# Changing a nanobody against a nucleotidyltransferase domain

The target is a nucleotidyltransferase domain-containing protein from Gammaproteobacteria.

Target sequence: MSISHSQSTAETSSANLALARQIIFDKFKGYSVQVYLFGSHARGNARPTSDIDVGILPAEPLPIGLLAEVRDALFESTIPVNIDLVNLSQTDESFKQHILQEAIVWFD

Starting nanobody: EVQLLESGGGEVQPGGSLRLSCAASGFTVSSYYMSWYRQAPGKQREWVSTILLRGSTYYAESVKGRFTISRDNAKNTLYLQMSSLRAEDTAVYYCAAQDPNDTDPGGADYWGQGTLVTVKP

Backbone model:
Amino acid sequence: MSISHSQSTAETSSANLALARQIIFDKFKGYSVQVYLFGSHARGNARPTSDIDVGILPAEPLPIGLLAEVRDALFESTIPVNIDLVNLSQTDESFKQHILQEAIVWFD
Amino acid sequence: EVQLLESGGGEVQPGGSLRLSCAASGFTVSSYYMSWYRQAPGKQREWVSTILLRGSTYYAESVKGRFTISRDNAKNTLYLQMSSLRAEDTAVYYCAAQDPNDTDPGGADYWGQGTLVTVKP
């Protein structure tokens, strides 16, 4: 049995997304943070090597160092693609609104 | 001693092309959110494009398909390739950098001096 490239891509991307989501969820336990998937994965046109772009909107400022810890956990994980974790409360309003138009809610 | 130095602005005819450069010093461009902004006379500064740490790119709707942001990590330089230029693209263009670990809301930590792009009517 052979698995088509499209099937393998979807299965691989889903596993990568699931692991990224879980890591981010675990690290933000105890904080009020909305978390969004955006970029090619949210638009549905991701390739197997596509970056995973994740946006967060904390309800209150996060402790210094927490974002770095989450980024380190993602980097040290088995996820084989790059992950950008973006604090949307730090970004320009136009960029933030552009991102939110395409984003998929992961959790809040 | 962070510095952002833009270059490449000038006058062009409608439909023309320009490439803007932003040479960075004091930090590594791949470690910051790097963006281009522009400000036309009498208007508020507006976001044009951003490249994220791992290279994902985003564009304002008004420039999507015509402008390309990129960076050269070896030269520590951010670029904006502009094509199909229109009169409404006339503005001073600014390079900006934001530390992804900075907790301050709403903007870039560092700004360049700007480079003027004029598209003749």

All structures and binding outcomes here are computed predictions, with no laboratory measurement behind them.

## S56D

The starting nanobody is the first reference, the design a variant must beat. Its CDR2 residue Ser56 hydrogen-bonds to target Asp51 and Asp53. What happens when it becomes aspartate?

Prediction: Computed binding goes down. The variant has no reliable placement on the target, so its contacts are unknown. A likely reason is that a hydroxyl able to donate hydrogen bonds gives way to a carboxylate that repels both acidic partners.

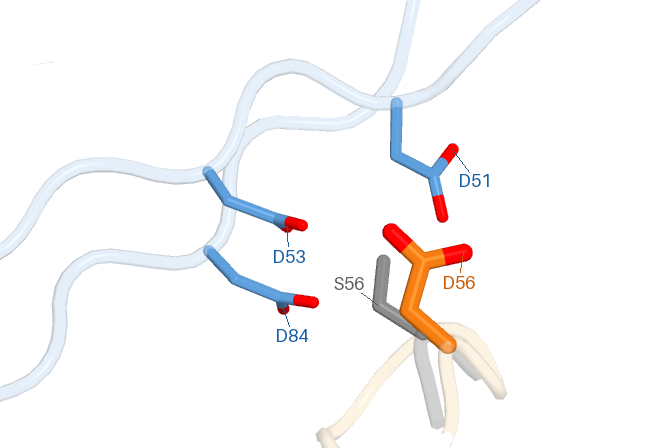
S56D beside target Asp51, Asp53 and Asp84, with the old side chain gray, the new one orange and target residues blue. Here and below, any dashes link polar atoms that lie close in one sampled model; the text goes by what most predictions agree on, which may be fewer bonds.

## L52I

Binder Leu52, in CDR2, rests against target Phe38, Asp84 and Val86. How does its isomer isoleucine compare?

Prediction: The change brings a predicted loss and leaves the bound arrangement uncertain. Isoleucine is similarly hydrophobic but branches closer to the backbone, which suggests that shape matters at this spot.

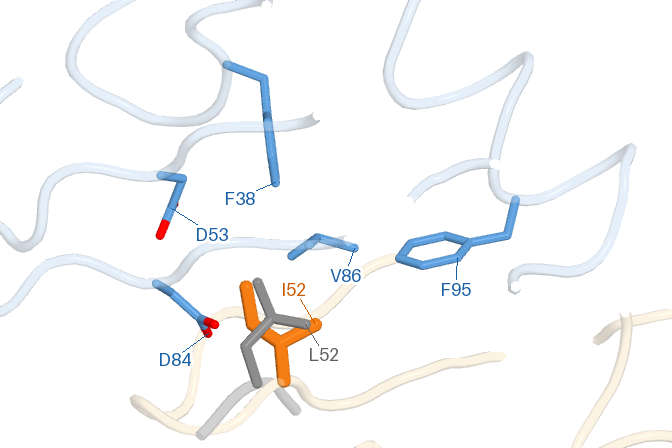
L52I among target Phe38, Asp84, Val86 and Phe95.

## Y59R

Tyr59 in the binder's CDR2 only grazes target His98. What does arginine do here?

Prediction: Computed binding is about the same, and the reference stays. Arg59 also just brushes that histidine. Elsewhere, binder Leu52 gains contact with target Phe95, while binder Tyr33, Gln98 and Gly106 lose interactions with target Leu85, Gln90 and Ser89, respectively. Position 59 probably lies too near the edge to matter much.

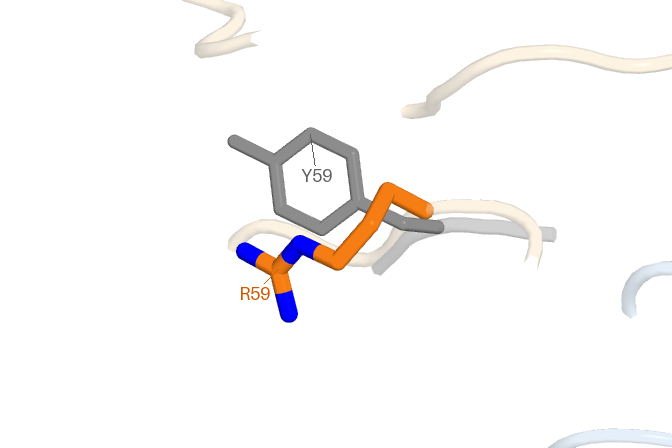
Y59R, with no target residue near enough to draw.

## N101R

In CDR3, binder Asn101 hydrogen-bonds to target Arg71. What follows from replacing the asparagine with arginine?

Prediction: A loss is predicted, with no dependable model of the complex. The likely cause is a long, positively charged side chain facing another arginine, where asparagine could accept a hydrogen bond.

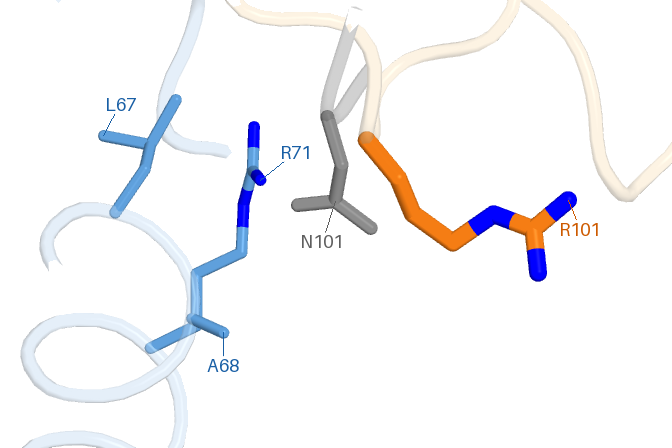
N101R near target Leu67, Ala68 and Arg71.

## R54S

Binder Arg54, in CDR2, lies against target Asn82 and Asp84, and its backbone hydrogen-bonds to that aspartate. How does the much smaller serine fare?

Prediction: Computed binding goes up, and this variant becomes the reference. Ser54 keeps the backbone bond, sits against target Asp51, and hydrogen-bonds through its side chain to target Asp51 and Asp84. In CDR3, the backbone of Thr103 gains a bond to target Gln90, while Gln98 loses its packing there and Gly106 loses its bond to target Ser89. Arginine forms no salt bridge here despite the nearby acids, so a short, well-placed hydroxyl seems more useful than its charge.

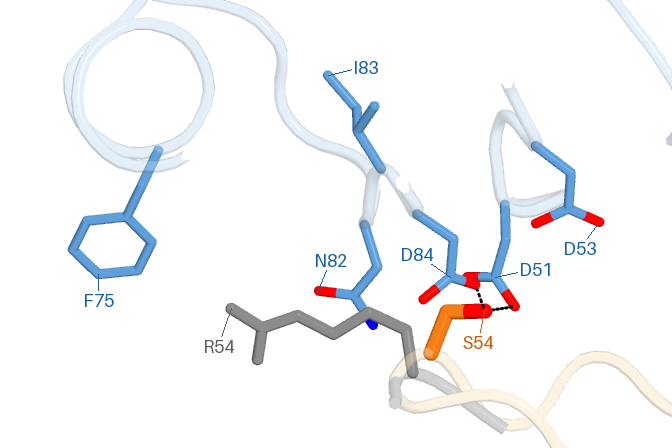
R54S with target Asp51, Asn82 and Asp84.

## S54N/Y58M

Binder Ser54 now bonds to target Asp51 and Asp84. Tyr58, also in CDR2, contacts target Phe38, Gly39, Phe95, His98 and Ile99 and hydrogen-bonds to target Asp53. What if they become asparagine and methionine, respectively?

Prediction: The predicted loss is large, and the variant cannot be placed with confidence. Methionine lacks tyrosine's broad ring and hydroxyl, and asparagine may fit poorly in serine's space. Either change, or both, could be responsible.

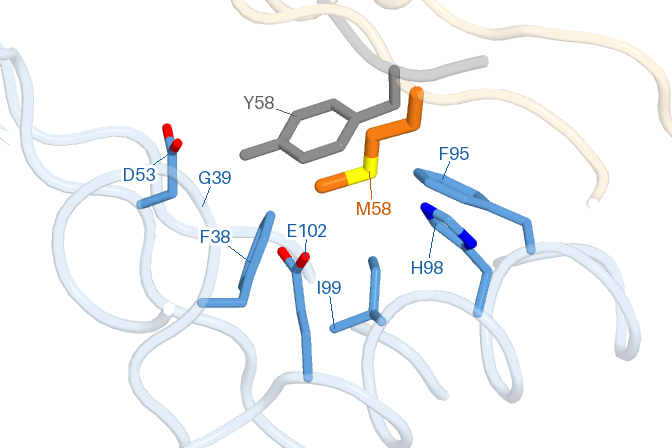
Y58M among target Phe38, Gly39, Asp53, Phe95, His98 and Ile99.

## Y58L/D104F

Binder Tyr58 spans the target patch around Phe38 and Phe95, whereas Asp104 in CDR3 hardly reaches target Gln90. What is the effect of leucine at 58 together with phenylalanine at 104?

Prediction: Computed binding goes down sharply, and no trustworthy arrangement emerges. Removing the well-connected tyrosine is the more plausible cause, although the CDR3 change is not tested separately.

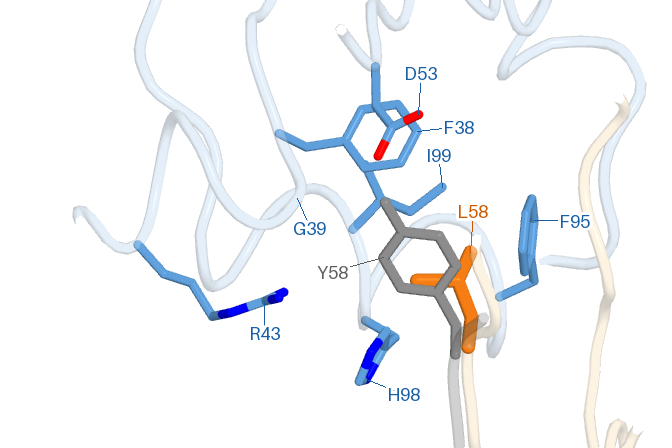
Y58L with target Phe38, Asp53, Phe95, His98 and Ile99.

## L53D

Binder Leu53, in CDR2, hydrogen-bonds through its backbone to target Asp84. What happens if its side chain becomes aspartate?

Prediction: There is a large predicted loss, with the binding geometry unresolved. The backbone bond would hold the new carboxylate near target Asp84, so repulsion is a reasonable inference.

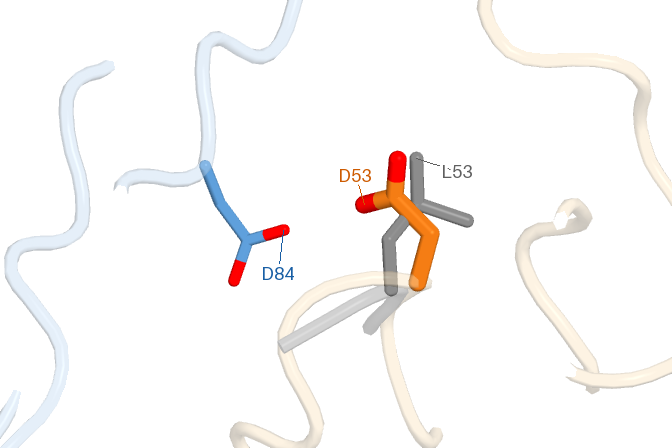
L53D laid onto the reference's pose, beside target Asp84.

## S54I

Binder Ser54 uses its hydroxyl to bond with target Asp51 and Asp84. How does isoleucine do in its place?

Prediction: Computed binding goes down. Ile54 retains the backbone bond to target Asp84 and nestles against target Asp51, Asn82, Ile83 and Asp84, but the side-chain hydrogen bonds vanish. On this polar surface, wider nonpolar contact apparently cannot make up for them.

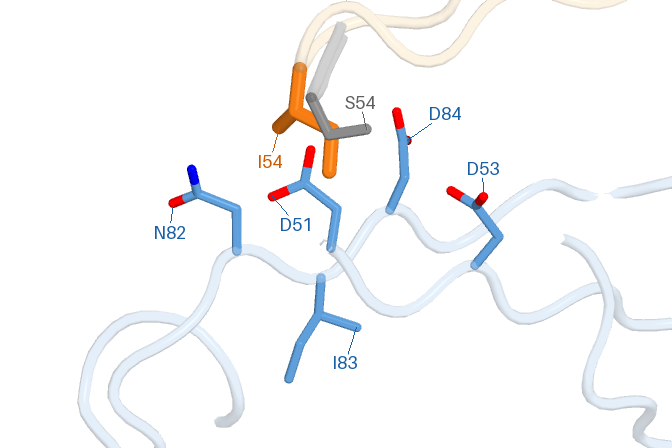
S54I against target Asp51, Asn82, Ile83 and Asp84.

## Q98M

Gln98 in the binder's CDR3 hydrogen-bonds to the backbone of target Gln90. What does a change to methionine bring?

Prediction: Computed binding holds roughly steady, so the reference keeps glutamine. Met98 leans on target Gln90 and Thr91 without the hydrogen bond, and binder Thr103 loses its backbone bond to target Gln90. The added packing may offset the lost polar contacts.

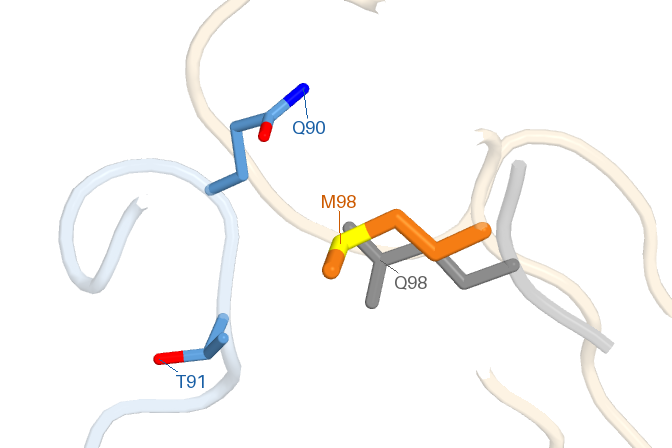
Q98M beside target Gln90 and Thr91.

## Y33F/N101D

Binder Tyr33, in CDR1, touches target Val86 and hydrogen-bonds to target Arg71 and the backbone of Leu85. Binder Asn101 bonds to the same arginine. What results from phenylalanine at 33 and aspartate at 101?

Prediction: The pair gives a predicted gain, and both changes enter the reference. Phe33 keeps the contact with target Val86 but gives up the hydroxyl's bonds, while Asp101 forms a salt bridge with target Arg71. Charge pairing is an appealing explanation, consistent with the loss for N101R, but neither change can be credited alone.

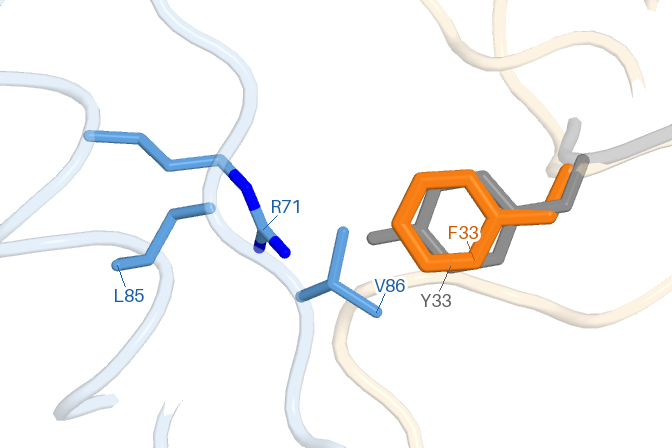
Y33F with target Arg71, Leu85 and Val86.

## D102T

Binder Asp102, in CDR3, makes a backbone hydrogen bond to target Gln90. How does threonine compare?

Prediction: Computed binding goes up, making this variant the reference. Thr102 has only a faint contact with target Gln90, so the contacts do not explain the gain. Removing a negative charge or altering the loop's preferred shape might contribute.

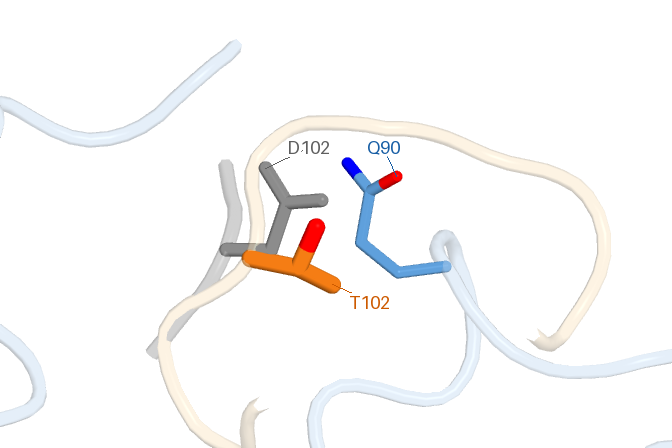
D102T next to target Gln90.

## L52Y

Binder Leu52 still sits against target Phe38, Asp84 and Val86. What happens with tyrosine there?

Prediction: A large loss is predicted, and the model finds no convincing way to seat the binder. The ring is probably too bulky. Together with L52I, this suggests a space closely matched to leucine.

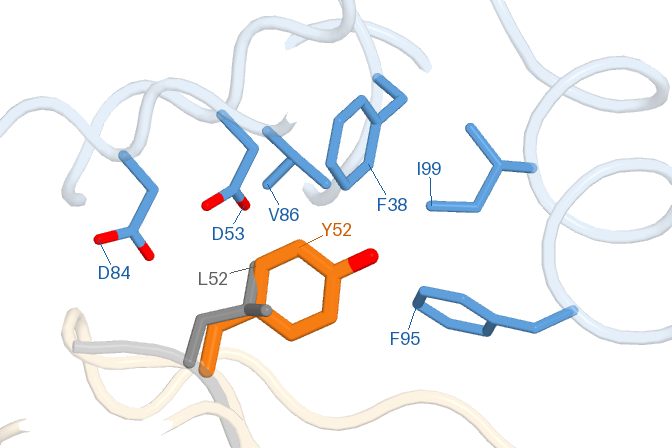
L52Y among target Phe38, Asp84, Val86 and Phe95.

## L53D/Y58F

The backbone of binder Leu53 bonds to target Asp84. Binder Tyr58 covers the patch around target Phe38 and Phe95 and bonds to target Asp53. What if the leucine becomes aspartate and the tyrosine phenylalanine?

Prediction: Computed binding goes down steeply. Phe58 preserves the ring contacts but loses the hydrogen bond. The binder's new Asp53 sits close to the like charge of target Asp84, and binder Ser54 loses its backbone bond to that residue. Given the earlier L53D result, the aspartate could account for the loss, leaving the cost of Y58F unknown.

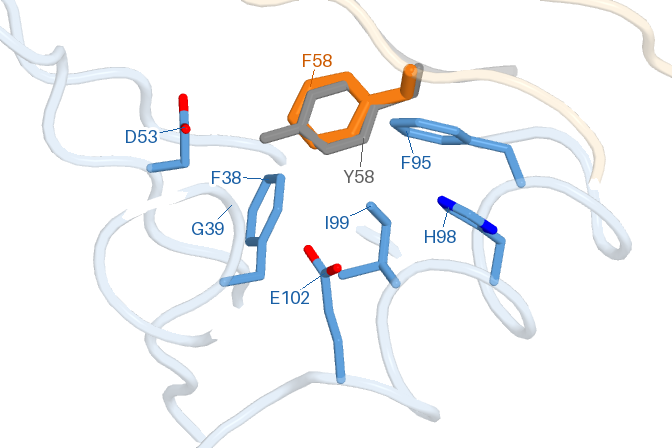
Y58F with target Phe38, Gly39, Asp53, Phe95, His98 and Ile99.

## D109N

Asp109 in the binder's CDR3 has no persistent contact with the target. What does neutral asparagine do here?

Prediction: Computed binding is essentially unchanged, and the reference stands. Asn109 makes no lasting contact either, so charge at this position seems to matter little.

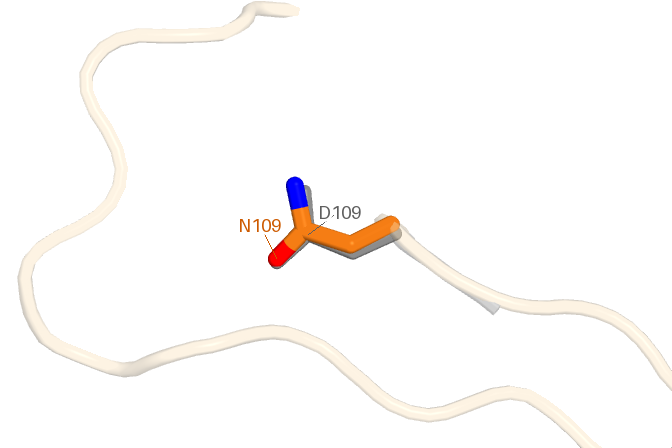
D109N, with no target residue within drawing range.

## L53D in the current reference

Binder Leu53 retains its backbone bond to target Asp84. How does aspartate alone fare now that the reference also carries Y33F/N101D/D102T?

Prediction: The predicted loss is again large. Binder Asp53 lies near target Asp84, and the backbone bond from binder Ser54 to that residue disappears. This change is thus sufficient without Y58F, probably because repulsion disturbs the neighboring CDR2 backbone.

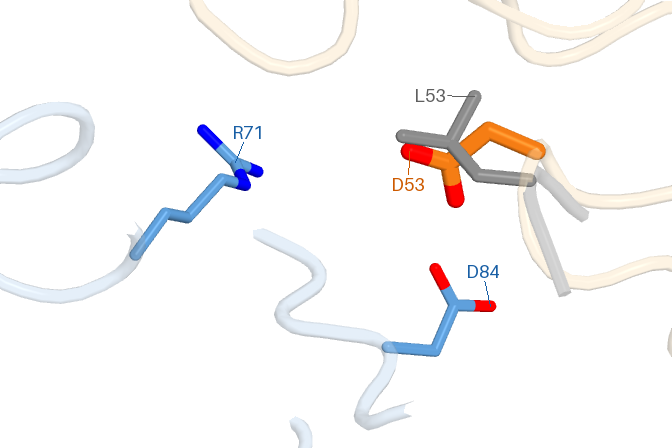
L53D with target Arg71 and Asp84.

## Y59H/D101V

Binder Tyr59 skims target His98, while binder Asp101 touches target Ala68 and forms the salt bridge with Arg71. What follows from histidine at 59 and valine at 101?

Prediction: Computed binding goes down by a wide margin. His59 remains peripheral, and Val101 scarcely meets target Arg71. Since position 59 tolerates arginine, the missing salt bridge is the likelier cause, though this variant does not isolate it.

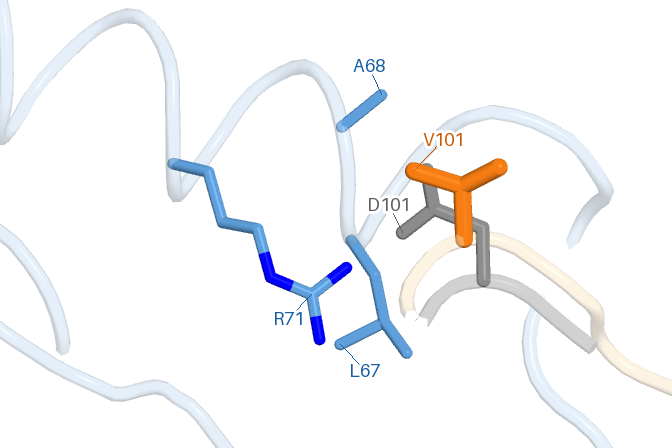
D101V near target Leu67, Ala68 and Arg71.

## S56E/Q98N

Binder Ser56 hydrogen-bonds to target Asp51 and Asp53, and binder Gln98 to the backbone of target Gln90. What happens with glutamate at 56 and asparagine at 98?

Prediction: The result is a large predicted loss. Glu56 reaches a salt bridge with target Arg43 but also approaches the negative charge of target Asp53, and the shorter Asn98 makes little contact with target Gln90. Binder Tyr58 loses its bond to target Asp53, and binder Gly107 its backbone bond to target Gln90. Repulsion at 56 would agree with S56D, although both changes may contribute.

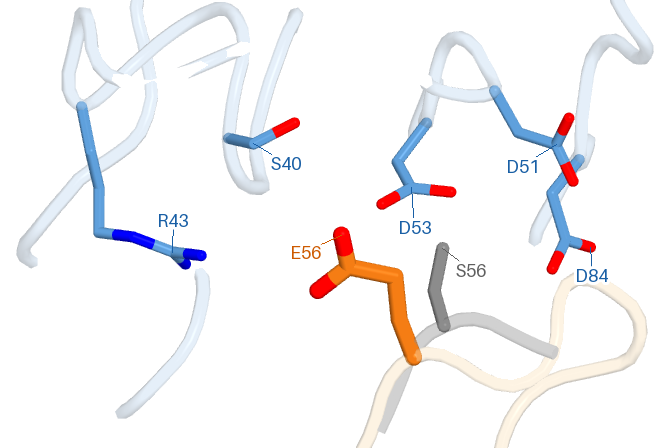
S56E among target Arg43, Asp51, Asp53 and Asp84.

## The design carrying Y33F/R54S/N101D/D102T

The best design overall carries these four changes. It shows a large predicted gain over the starting nanobody, and its interface is modelled with confidence.

Final nanobody: EVQLLESGGGEVQPGGSLRLSCAASGFTVSSYFMSWYRQAPGKQREWVSTILLSGSTYYAESVKGRFTISRDNAKNTLYLQMSSLRAEDTAVYYCAAQDPDTTDPGGADYWGQGTLVTVKP

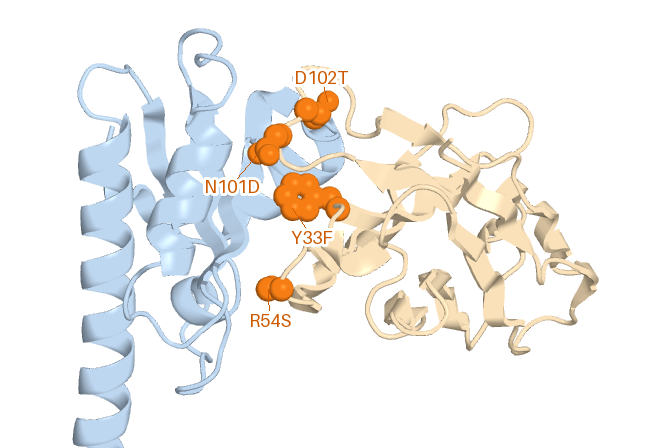
The whole final complex, with the target pale blue, the binder pale orange and side chains that differ from the start as orange spheres.

In CDR2, the predictions favor leucine at 52, fitted against target Phe38 and Val86, and tyrosine at 58, spread over the patch around target Phe38, Phe95 and Ile99. The case for tyrosine rests on its contacts and on paired changes. Facing the target's acidic Asp51, Asp53 and Asp84, they favor small, neutral hydrogen-bond donors, namely serine at binder positions 54 and 56, with leucine kept at 53.

In CDR3, they favor aspartate at 101 opposite target Arg71, adopted together with CDR1 Phe33 against target Val86, and threonine over aspartate at 102. Binder Gln98, Gly106 and Gly107 bond to the backbone of target Gln90. Framework residues Tyr37, Trp47 and Thr50 cover target Asp92, Ser94, Phe95 and His98, though no variant tests them. Binder positions 59, 98 and 109 each tolerate a substitution with little predicted effect.

For computed binding, the things to avoid are acidic side chains at binder positions 53 and 56, isoleucine or tyrosine at 52, bulky residues at 54, arginine at 101, and probably the removal of either the ring at 58 or the negative charge at 101.